An arginine, flanked by a tyrosine and an isoleucine, projects from a β-strand of the target, a HutD family protein from Crenobacter cavernae. A 63-residue minibinder was modelled against this surface. Every structure and binding outcome described here was computed, and none was measured.

Target sequence: MEERRRQHAPGRDPPAGADLETFDYRISLANVASDGPFSFFSGVDRTLALITGERDGDGLELSFADSATHHSLTPQSAPLVFAGELAVVSRLTGGPVLDFNVMTRRARCRHRVSELRLTEALTLAHGADTFLLLAAGDACTANDGFRCETLARLDALSLAVPGVLTLTPHGPCRLFRIEILPAGA

Starting binder: MTLPADGNYIVDLLGRKPNPAGIVKLRLDEDPEVAIRSFLRARREHDLASLSLSVRPEDDARQ

Folding the sequences together gives this model.
Amino acid sequence: MEERRRQHAPGRDPPAGADLETFDYRISLANVASDGPFSFFSGVDRTLALITGERDGDGLELSFADSATHHSLTPQSAPLVFAGELAVVSRLTGGPVLDFNVMTRRARCRHRVSELRLTEALTLAHGADTFLLLAAGDACTANDGFRCETLARLDALSLAVPGVLTLTPHGPCRLFRIEILPAGA
Amino acid sequence: MTLPADGNYIVDLLGRKPNPAGIVKLRLDEDPEVAIRSFLRARREHDLASLSLSVRPEDDARQ
Repeated sequence: MEERRRQHAPGRDPPAGADLETFDYRISLANVASDGPFSFFSGVDRTLALITGERDGDGLELSFADSATHHSLTPQSAPLVFAGELAVVSRLTGGPVLDFNVMTRRARCRHRVSELRLTEALTLAHGADTFLLLAAGDACTANDGFRCETLARLDALSLAVPGVLTLTPHGPCRLFRIEILPAGA
Repeated sequence: MTLPADGNYIVDLLGRKPNPAGIVKLRLDEDPEVAIRSFLRARREHDLASLSLSVRPEDDARQ
């Protein structure tokens, strides 16, 4: 049984789960403590948002190869959508930040990321292949009528089939709703 | 907040369709060891064959 080194060579024996060569979708949290380029992801659409970086000046400045403009990203910014083929260099404008990234392989599926800022209970109807990530703030309890799950910061809920959840925040909280959607019908 | 403040890392949840059935809580804590341990426990208790979790402390795992 041969162990793969950390390398770019893909896993040619498809695993039961996914890897960087075979994923349909990728949901990631990255601690970014230095400037540098993003990796190239052929055939991938991506969405990026910041979770932390609330100090003055904390954030990412993104330089895209096809544009003279910069994009400034902070925890208050809307999630930024861009193609995985686009060359991007990021620069910290302050200290380290935690960011949140969703990728989908364009030929396999799409995604939509929306932000929920809750102070009161919310009833949420969701589709198949949905994730909820509690990004910041107080805990939130999700109840589908059969079971309850309490999410603490950086907990995610995987919701495989369509359903309805009541989300009850314990205090103000920020969640991301991540929908994995069929590729164009 | 208890980030490992000194280094780059990424916690990846990778998936293929179809997704596992039901509702499953996953802990993607800032602490890589917590995230991995929590995922392995969830995998023993649920059908998560379509999902994998990895943590990359090296810089080339950047997004």

The binder's first strand formed backbone hydrogen bonds along target Asp24 to Asn31, the stretch bearing that arginine, Arg26. Its second strand paired along target Leu154 to Ser158. In each round, a script made substitutions in the running best, initially the starting binder.

Round 1 changed glycine 15 to aspartate and glycine 22 to serine. The first glycine had paired its backbone with target Asp24 and Tyr25, and the second, in a loop, with target Ala160. The predicted outcome, compared with the running best, was a large loss. The variant could not be placed reliably. One or both sites may lack room for a side chain, but their effects were not separated.

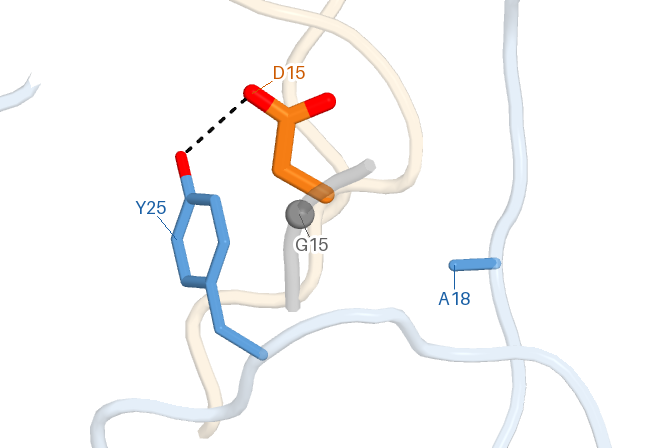
Glycine 15 to aspartate, with the old residue gray, the new orange, and target Ala18 and Tyr25 blue. Each close-up shows one of several predicted models, with close polar atoms joined by dashes; some don't hold up in repeat predictions, and the text doesn't count them.

Round 2 changed lysine 25 to asparagine and glutamate 30 to tyrosine. The second-strand lysine had touched target Leu151 and bonded to the Thr150 backbone, while the loop glutamate formed a salt bridge with target Arg153. Modelled engagement of the target waned. Binder Asn25 kept the hydrogen bond and touched target Leu157, and binder Tyr30 met target Leu98 and Leu154. This packing may not have repaid the lost salt bridge.

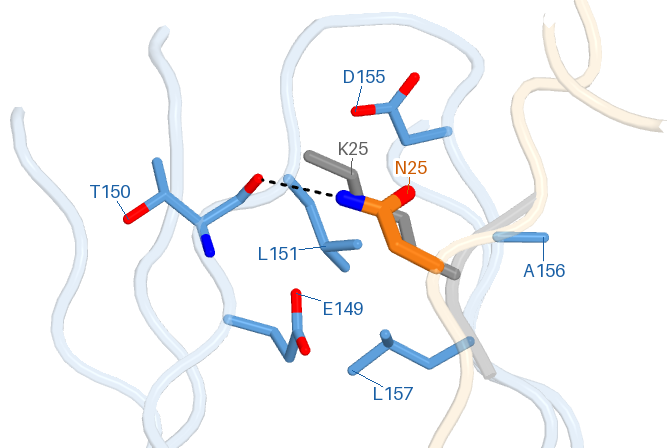
Lysine 25 to asparagine, beside target Thr150, Leu151 and Leu157.

Round 3 changed methionine 1 to glutamine and alanine 49 to leucine, both in loops. The methionine had rested against target Arg153, and the alanine had grazed target Ala16 and Gly17. Predicted affinity decreased relative to the running best. The glutamine found no lasting partner and the leucine remained peripheral, so the pair may have surrendered a useful contact while exposing nonpolar surface.

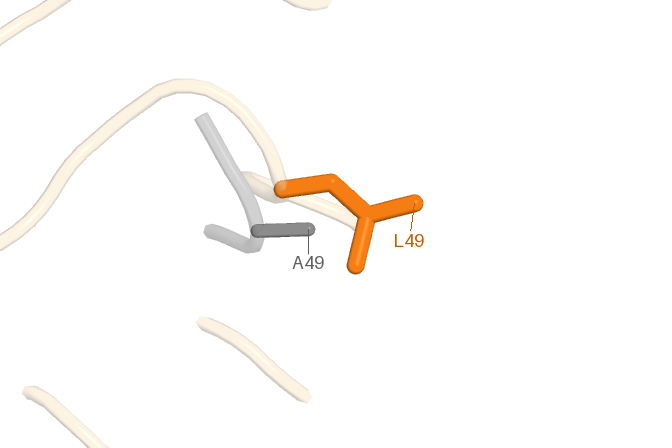
Alanine 49 to leucine, with no target residue near enough to draw.

Round 4 changed leucine 13 to phenylalanine in the first strand, where the leucine had paired with the backbone of target Ile27 and leaned against target Phe131. The computed binding outcome was a large loss. The ring kept these contacts and also pressed against Ile27, but binder Gly22 lost its backbone bond to target Ala160. The extra bulk probably disturbed the surrounding fit.

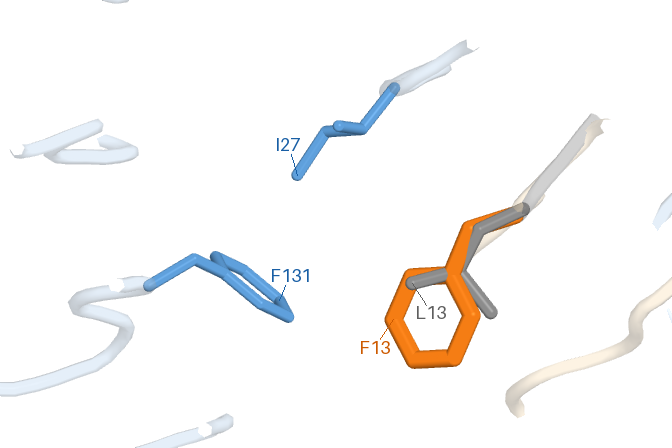
Leucine 13 to phenylalanine, beside target Ile27 and Phe131.

Round 5 changed leucine 14 to tyrosine. This first-strand leucine had lain against target Ala18, Asp19, Leu20, Phe23 and Arg26. Predicted engagement persisted about unchanged, and the substitution was not kept. Tyrosine touched the same residues, suggesting that this patch had room for a ring but offered it no advantage.

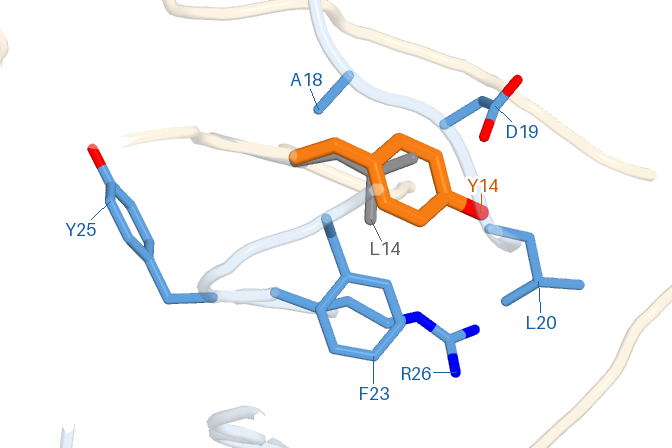
Leucine 14 to tyrosine, beside target Ala18, Asp19, Leu20, Phe23 and Arg26.

Round 6 changed leucine 3 to tyrosine and lysine 25 to glutamine. The loop leucine had touched target Leu98, and the lysine target Thr150 and Leu151. Expected affinity decreased against the running best. Binder Tyr3 made no stable contact, whereas binder Gln25 kept its partners, reached target Leu157 and hydrogen-bonded to target Asp155. Losing either the leucine contact or the positive charge could have outweighed these additions.

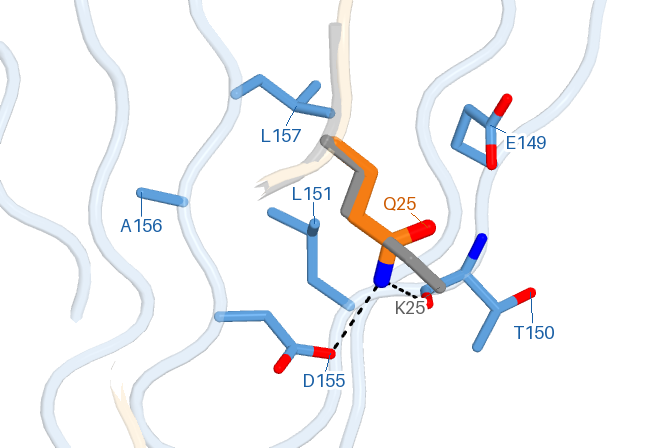
Lysine 25 to glutamine, beside target Thr150, Leu151, Asp155 and Leu157.

Round 7 changed valine 11 to alanine, at a first-strand position whose backbone paired with target Leu29. The predicted outcome was a loss. The pairing survived, but binder Tyr9 no longer rested against target Asn31. Branched valine favors β-strands more than alanine does, so the substitution may have loosened the strand.

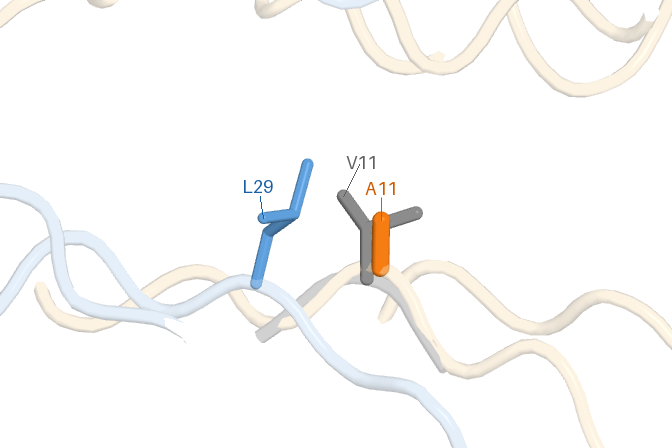
Valine 11 to alanine, beside target Leu29.

Round 8 changed arginine 27 to methionine and glutamate 58 to leucine. The second-strand arginine had formed a salt bridge with target Asp155, while the loop glutamate had no regular partner. Computed engagement waned. The methionine only brushed target Leu154 and Asp155, and the leucine target Ala30 and Asn31. The missing salt bridge was a plausible cause, although binder contacts with target Arg147 and Phe38 also disappeared.

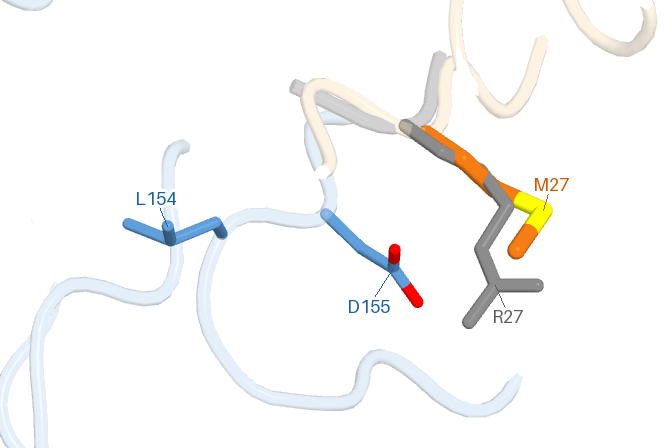
Arginine 27 to methionine, beside target Leu154 and Asp155.

Round 9 changed leucine 14 to asparagine and arginine 62 to proline. The leucine had covered the patch around target Phe23 and Arg26, and the arginine, in the binder's tail, had skimmed target Ser39. Predicted affinity increased, and this variant became the running best. Binder Asn14 touched Phe23 and hydrogen-bonded to Arg26, the proline's backbone bonded to Ser39, and binder Asp12 gained a bond to target Ser28. These polar contacts probably outweighed losses at target Asn31 and Ser34, though this round alone could credit neither substitution.

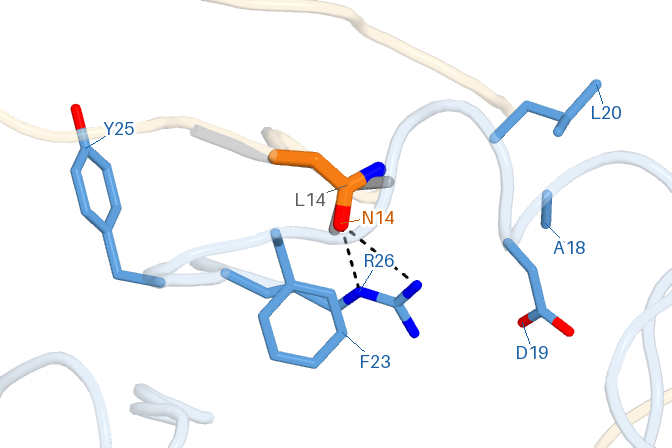
Leucine 14 to asparagine, beside target Leu20, Phe23 and Arg26.

Round 10 changed leucine 26 to tyrosine in the second strand. In the new running best, the leucine made only glancing contact with target Leu154, Asp155 and Ala156. The modelled outcome was a loss. Tyrosine lay against Ala156 and paired with its backbone, so the contacts did not explain the decline.

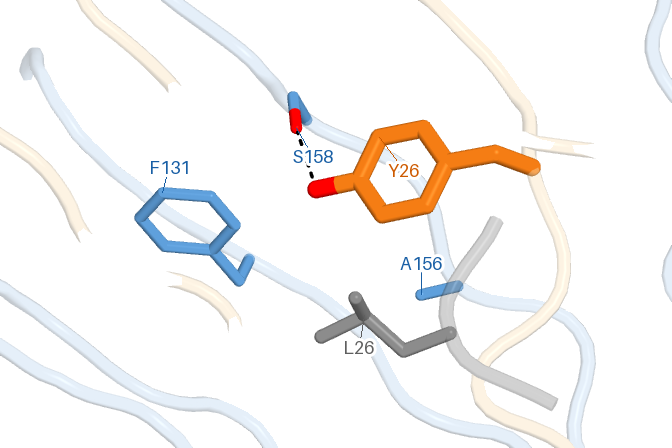
Leucine 26 to tyrosine near target Phe131, Ala156 and Ser158, with the old binder overlaid on the new pose.

Round 11 changed leucine 13 to glutamine, at the position that met target Ile27 and Phe131. Predicted engagement waned sharply, and no dependable arrangement of the complex emerged. A polar amide was probably ill suited to these nonpolar neighbors. Together with the phenylalanine result, this suggested a need for both leucine's hydrophobicity and its shape.

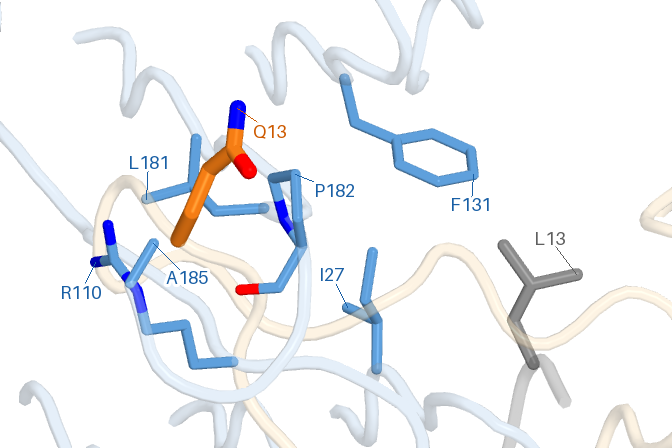
Leucine 13 to glutamine near target Ile27, Phe131 and Leu181, with the variant overlaid on the earlier pose.

Round 12 changed aspartate 12 to valine. This first-strand aspartate had formed a salt bridge with target Arg26 and a hydrogen bond with target Ser28. Computed affinity decreased greatly from the running best. Valine still touched Arg26, but the binder shifted and its tail lost bonds to target Ser39 and Asn101. The carboxylate had probably helped hold the binder in position through interactions that a hydrocarbon could not supply.

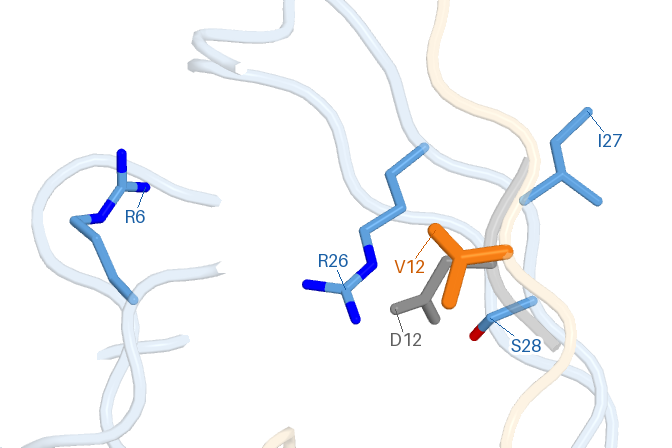
Aspartate 12 to valine, beside target Arg6, Arg26, Ile27 and Ser28.

Round 13 changed isoleucine 23 to threonine, in the loop before the second strand. In the running best, the isoleucine touched target Leu157. The predicted outcome was a gain, and the substitution was carried forward. Threonine kept that contact, reached target Leu159, hydrogen-bonded to target Asp144 and bonded through its backbone to target Arg147. A smaller residue seemed to fit this partly polar surface better.

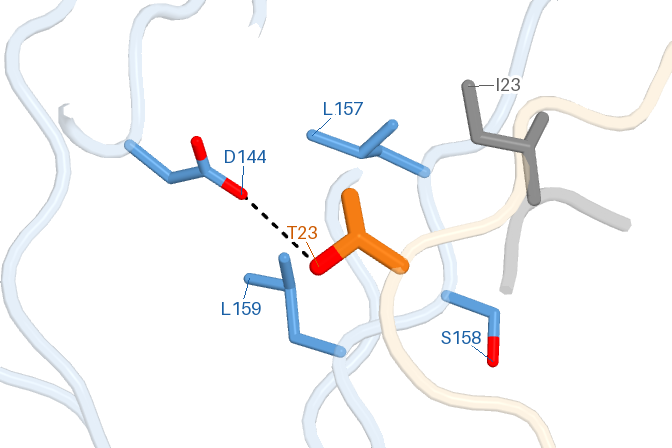
Isoleucine 23 to threonine near target Asp144, Leu157 and Leu159, with the old binder overlaid on the new pose.

Round 14 changed threonine 23 to proline, replacing the residue that met target Asp144, Arg147, Leu157 and Leu159. Modelled engagement intensified, making this variant the running best. Proline nestled against Arg147 and both leucines without threonine's hydrogen bonds, which were therefore apparently dispensable. Compactness could explain both gains here, and the ring may also have stiffened the loop in a suitable shape.

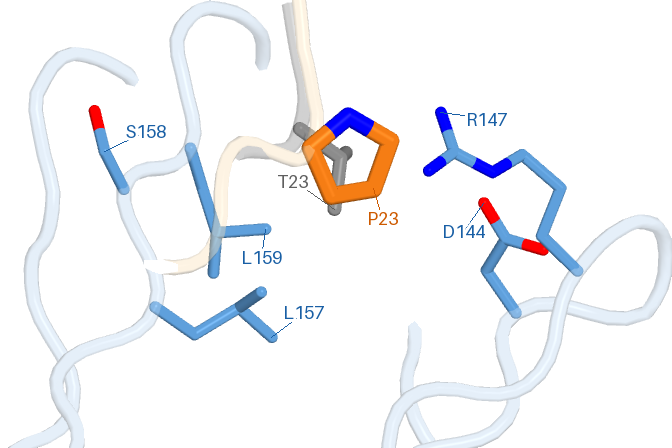
Threonine 23 to proline, beside target Asp144, Arg147, Leu157 and Leu159.

Round 15 changed asparagine 14 to glutamine, lengthening the side chain that hydrogen-bonded to target Arg26. Expected affinity fell far below that of the running best. Glutamine lay against target Phe23 and Arg26 without that bond, and binder Ile10 and Asp12 lost packing contacts. The additional methylene probably carried the amide out of bonding position.

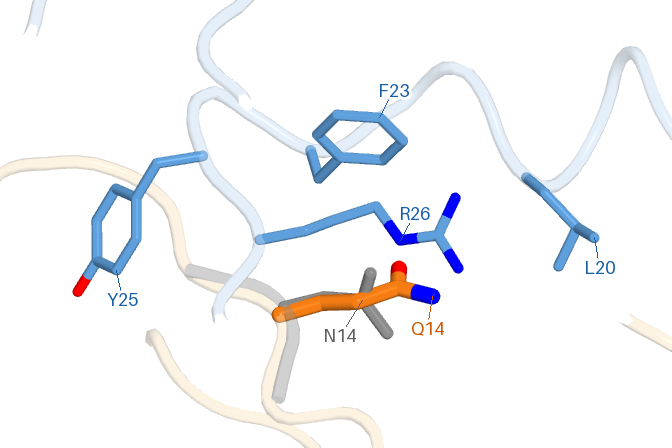
Asparagine 14 to glutamine, beside target Leu20, Phe23, Tyr25 and Arg26.

Round 16 changed aspartate 29 to leucine, in the loop after the second strand, where the aspartate had lightly touched target Leu29 and Leu154. The computed outcome was a large loss. The new leucine merely grazed target Arg153 and Leu154, while binder Asp12 and Asn14 lost their hydrogen bonds to target Ser28 and Arg26. The effect was perhaps indirect, with aspartate supporting a loop shape that positioned the strands.

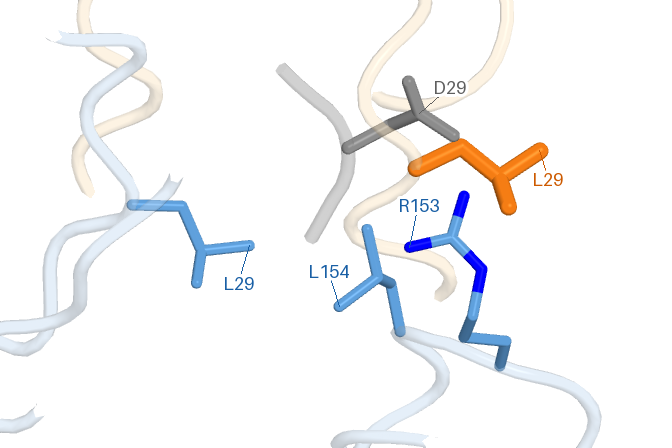
Aspartate 29 to leucine, beside target Leu29, Arg153 and Leu154.

Round 17 changed asparagine 14 to leucine, returning the hydrogen-bond partner of target Arg26 to its starting identity. Predicted engagement waned. Leucine again covered the patch around target Leu20 and Phe23, but the bond to Arg26 vanished, as did that between binder Asp12 and target Ser28. Because binder Pro62 remained, this comparison supported a benefit from asparagine itself, probably through well-placed hydrogen bonding.

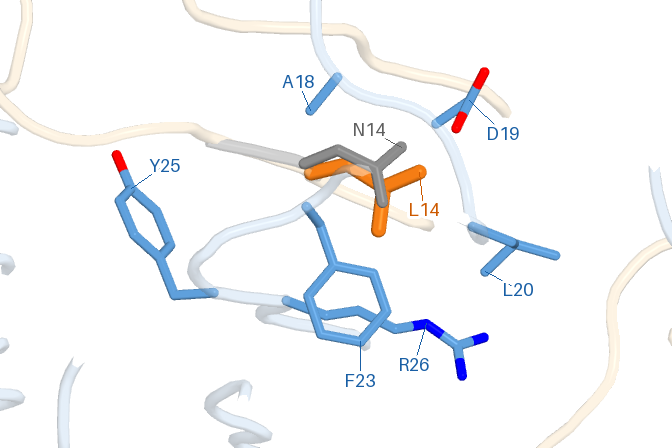
Asparagine 14 to leucine, beside target Ala18, Asp19, Leu20, Phe23 and Arg26.

The overall best came from round 14 and carried leucine 14 to asparagine, isoleucine 23 to proline and arginine 62 to proline. Its predicted binding was far better than that of the starting binder, and its interface was modelled with confidence.

Final binder: MTLPADGNYIVDLNGRKPNPAGPVKLRLDEDPEVAIRSFLRARREHDLASLSLSVRPEDDAPQ

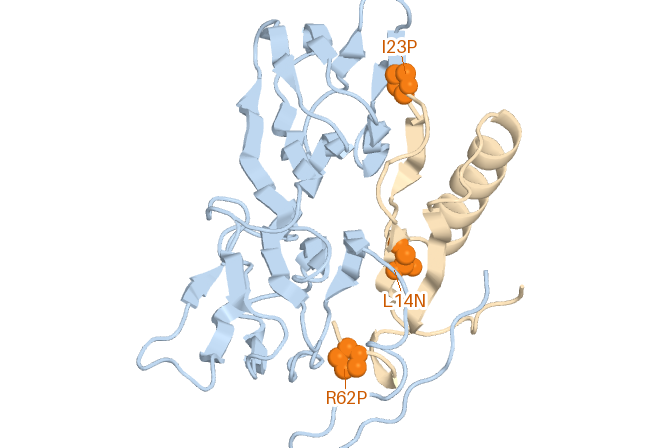
The final complex, with the target pale blue, the binder pale orange and side chains that differ from the start as orange spheres.

Overall, the predictions favored a binder whose residues 11 to 15 and 24 to 28 paired their backbones with the target's strands. In the first strand, they preferred strand-forming valine at 11, a carboxylate at 12 for target Arg26 and Ser28, a medium-sized hydrophobic leucine at 13 against target Phe131, and asparagine's short amide at 14 for Arg26. Binder position 23 did best with compact proline against target Arg147, Leu157 and Leu159, and position 29 with aspartate. Support for binder Gly15, Gly22, Lys25, Arg27, Glu30 and Pro62 was less direct, since each was changed only in a pair.

The predictions argued against aromatic rings at binder positions 13 and 26, glutamine at 13 or 14, and nonpolar replacements for the aspartates at 12 and 29. On this surface, they favored side chains of matching length and polarity over those that simply touched more of the target.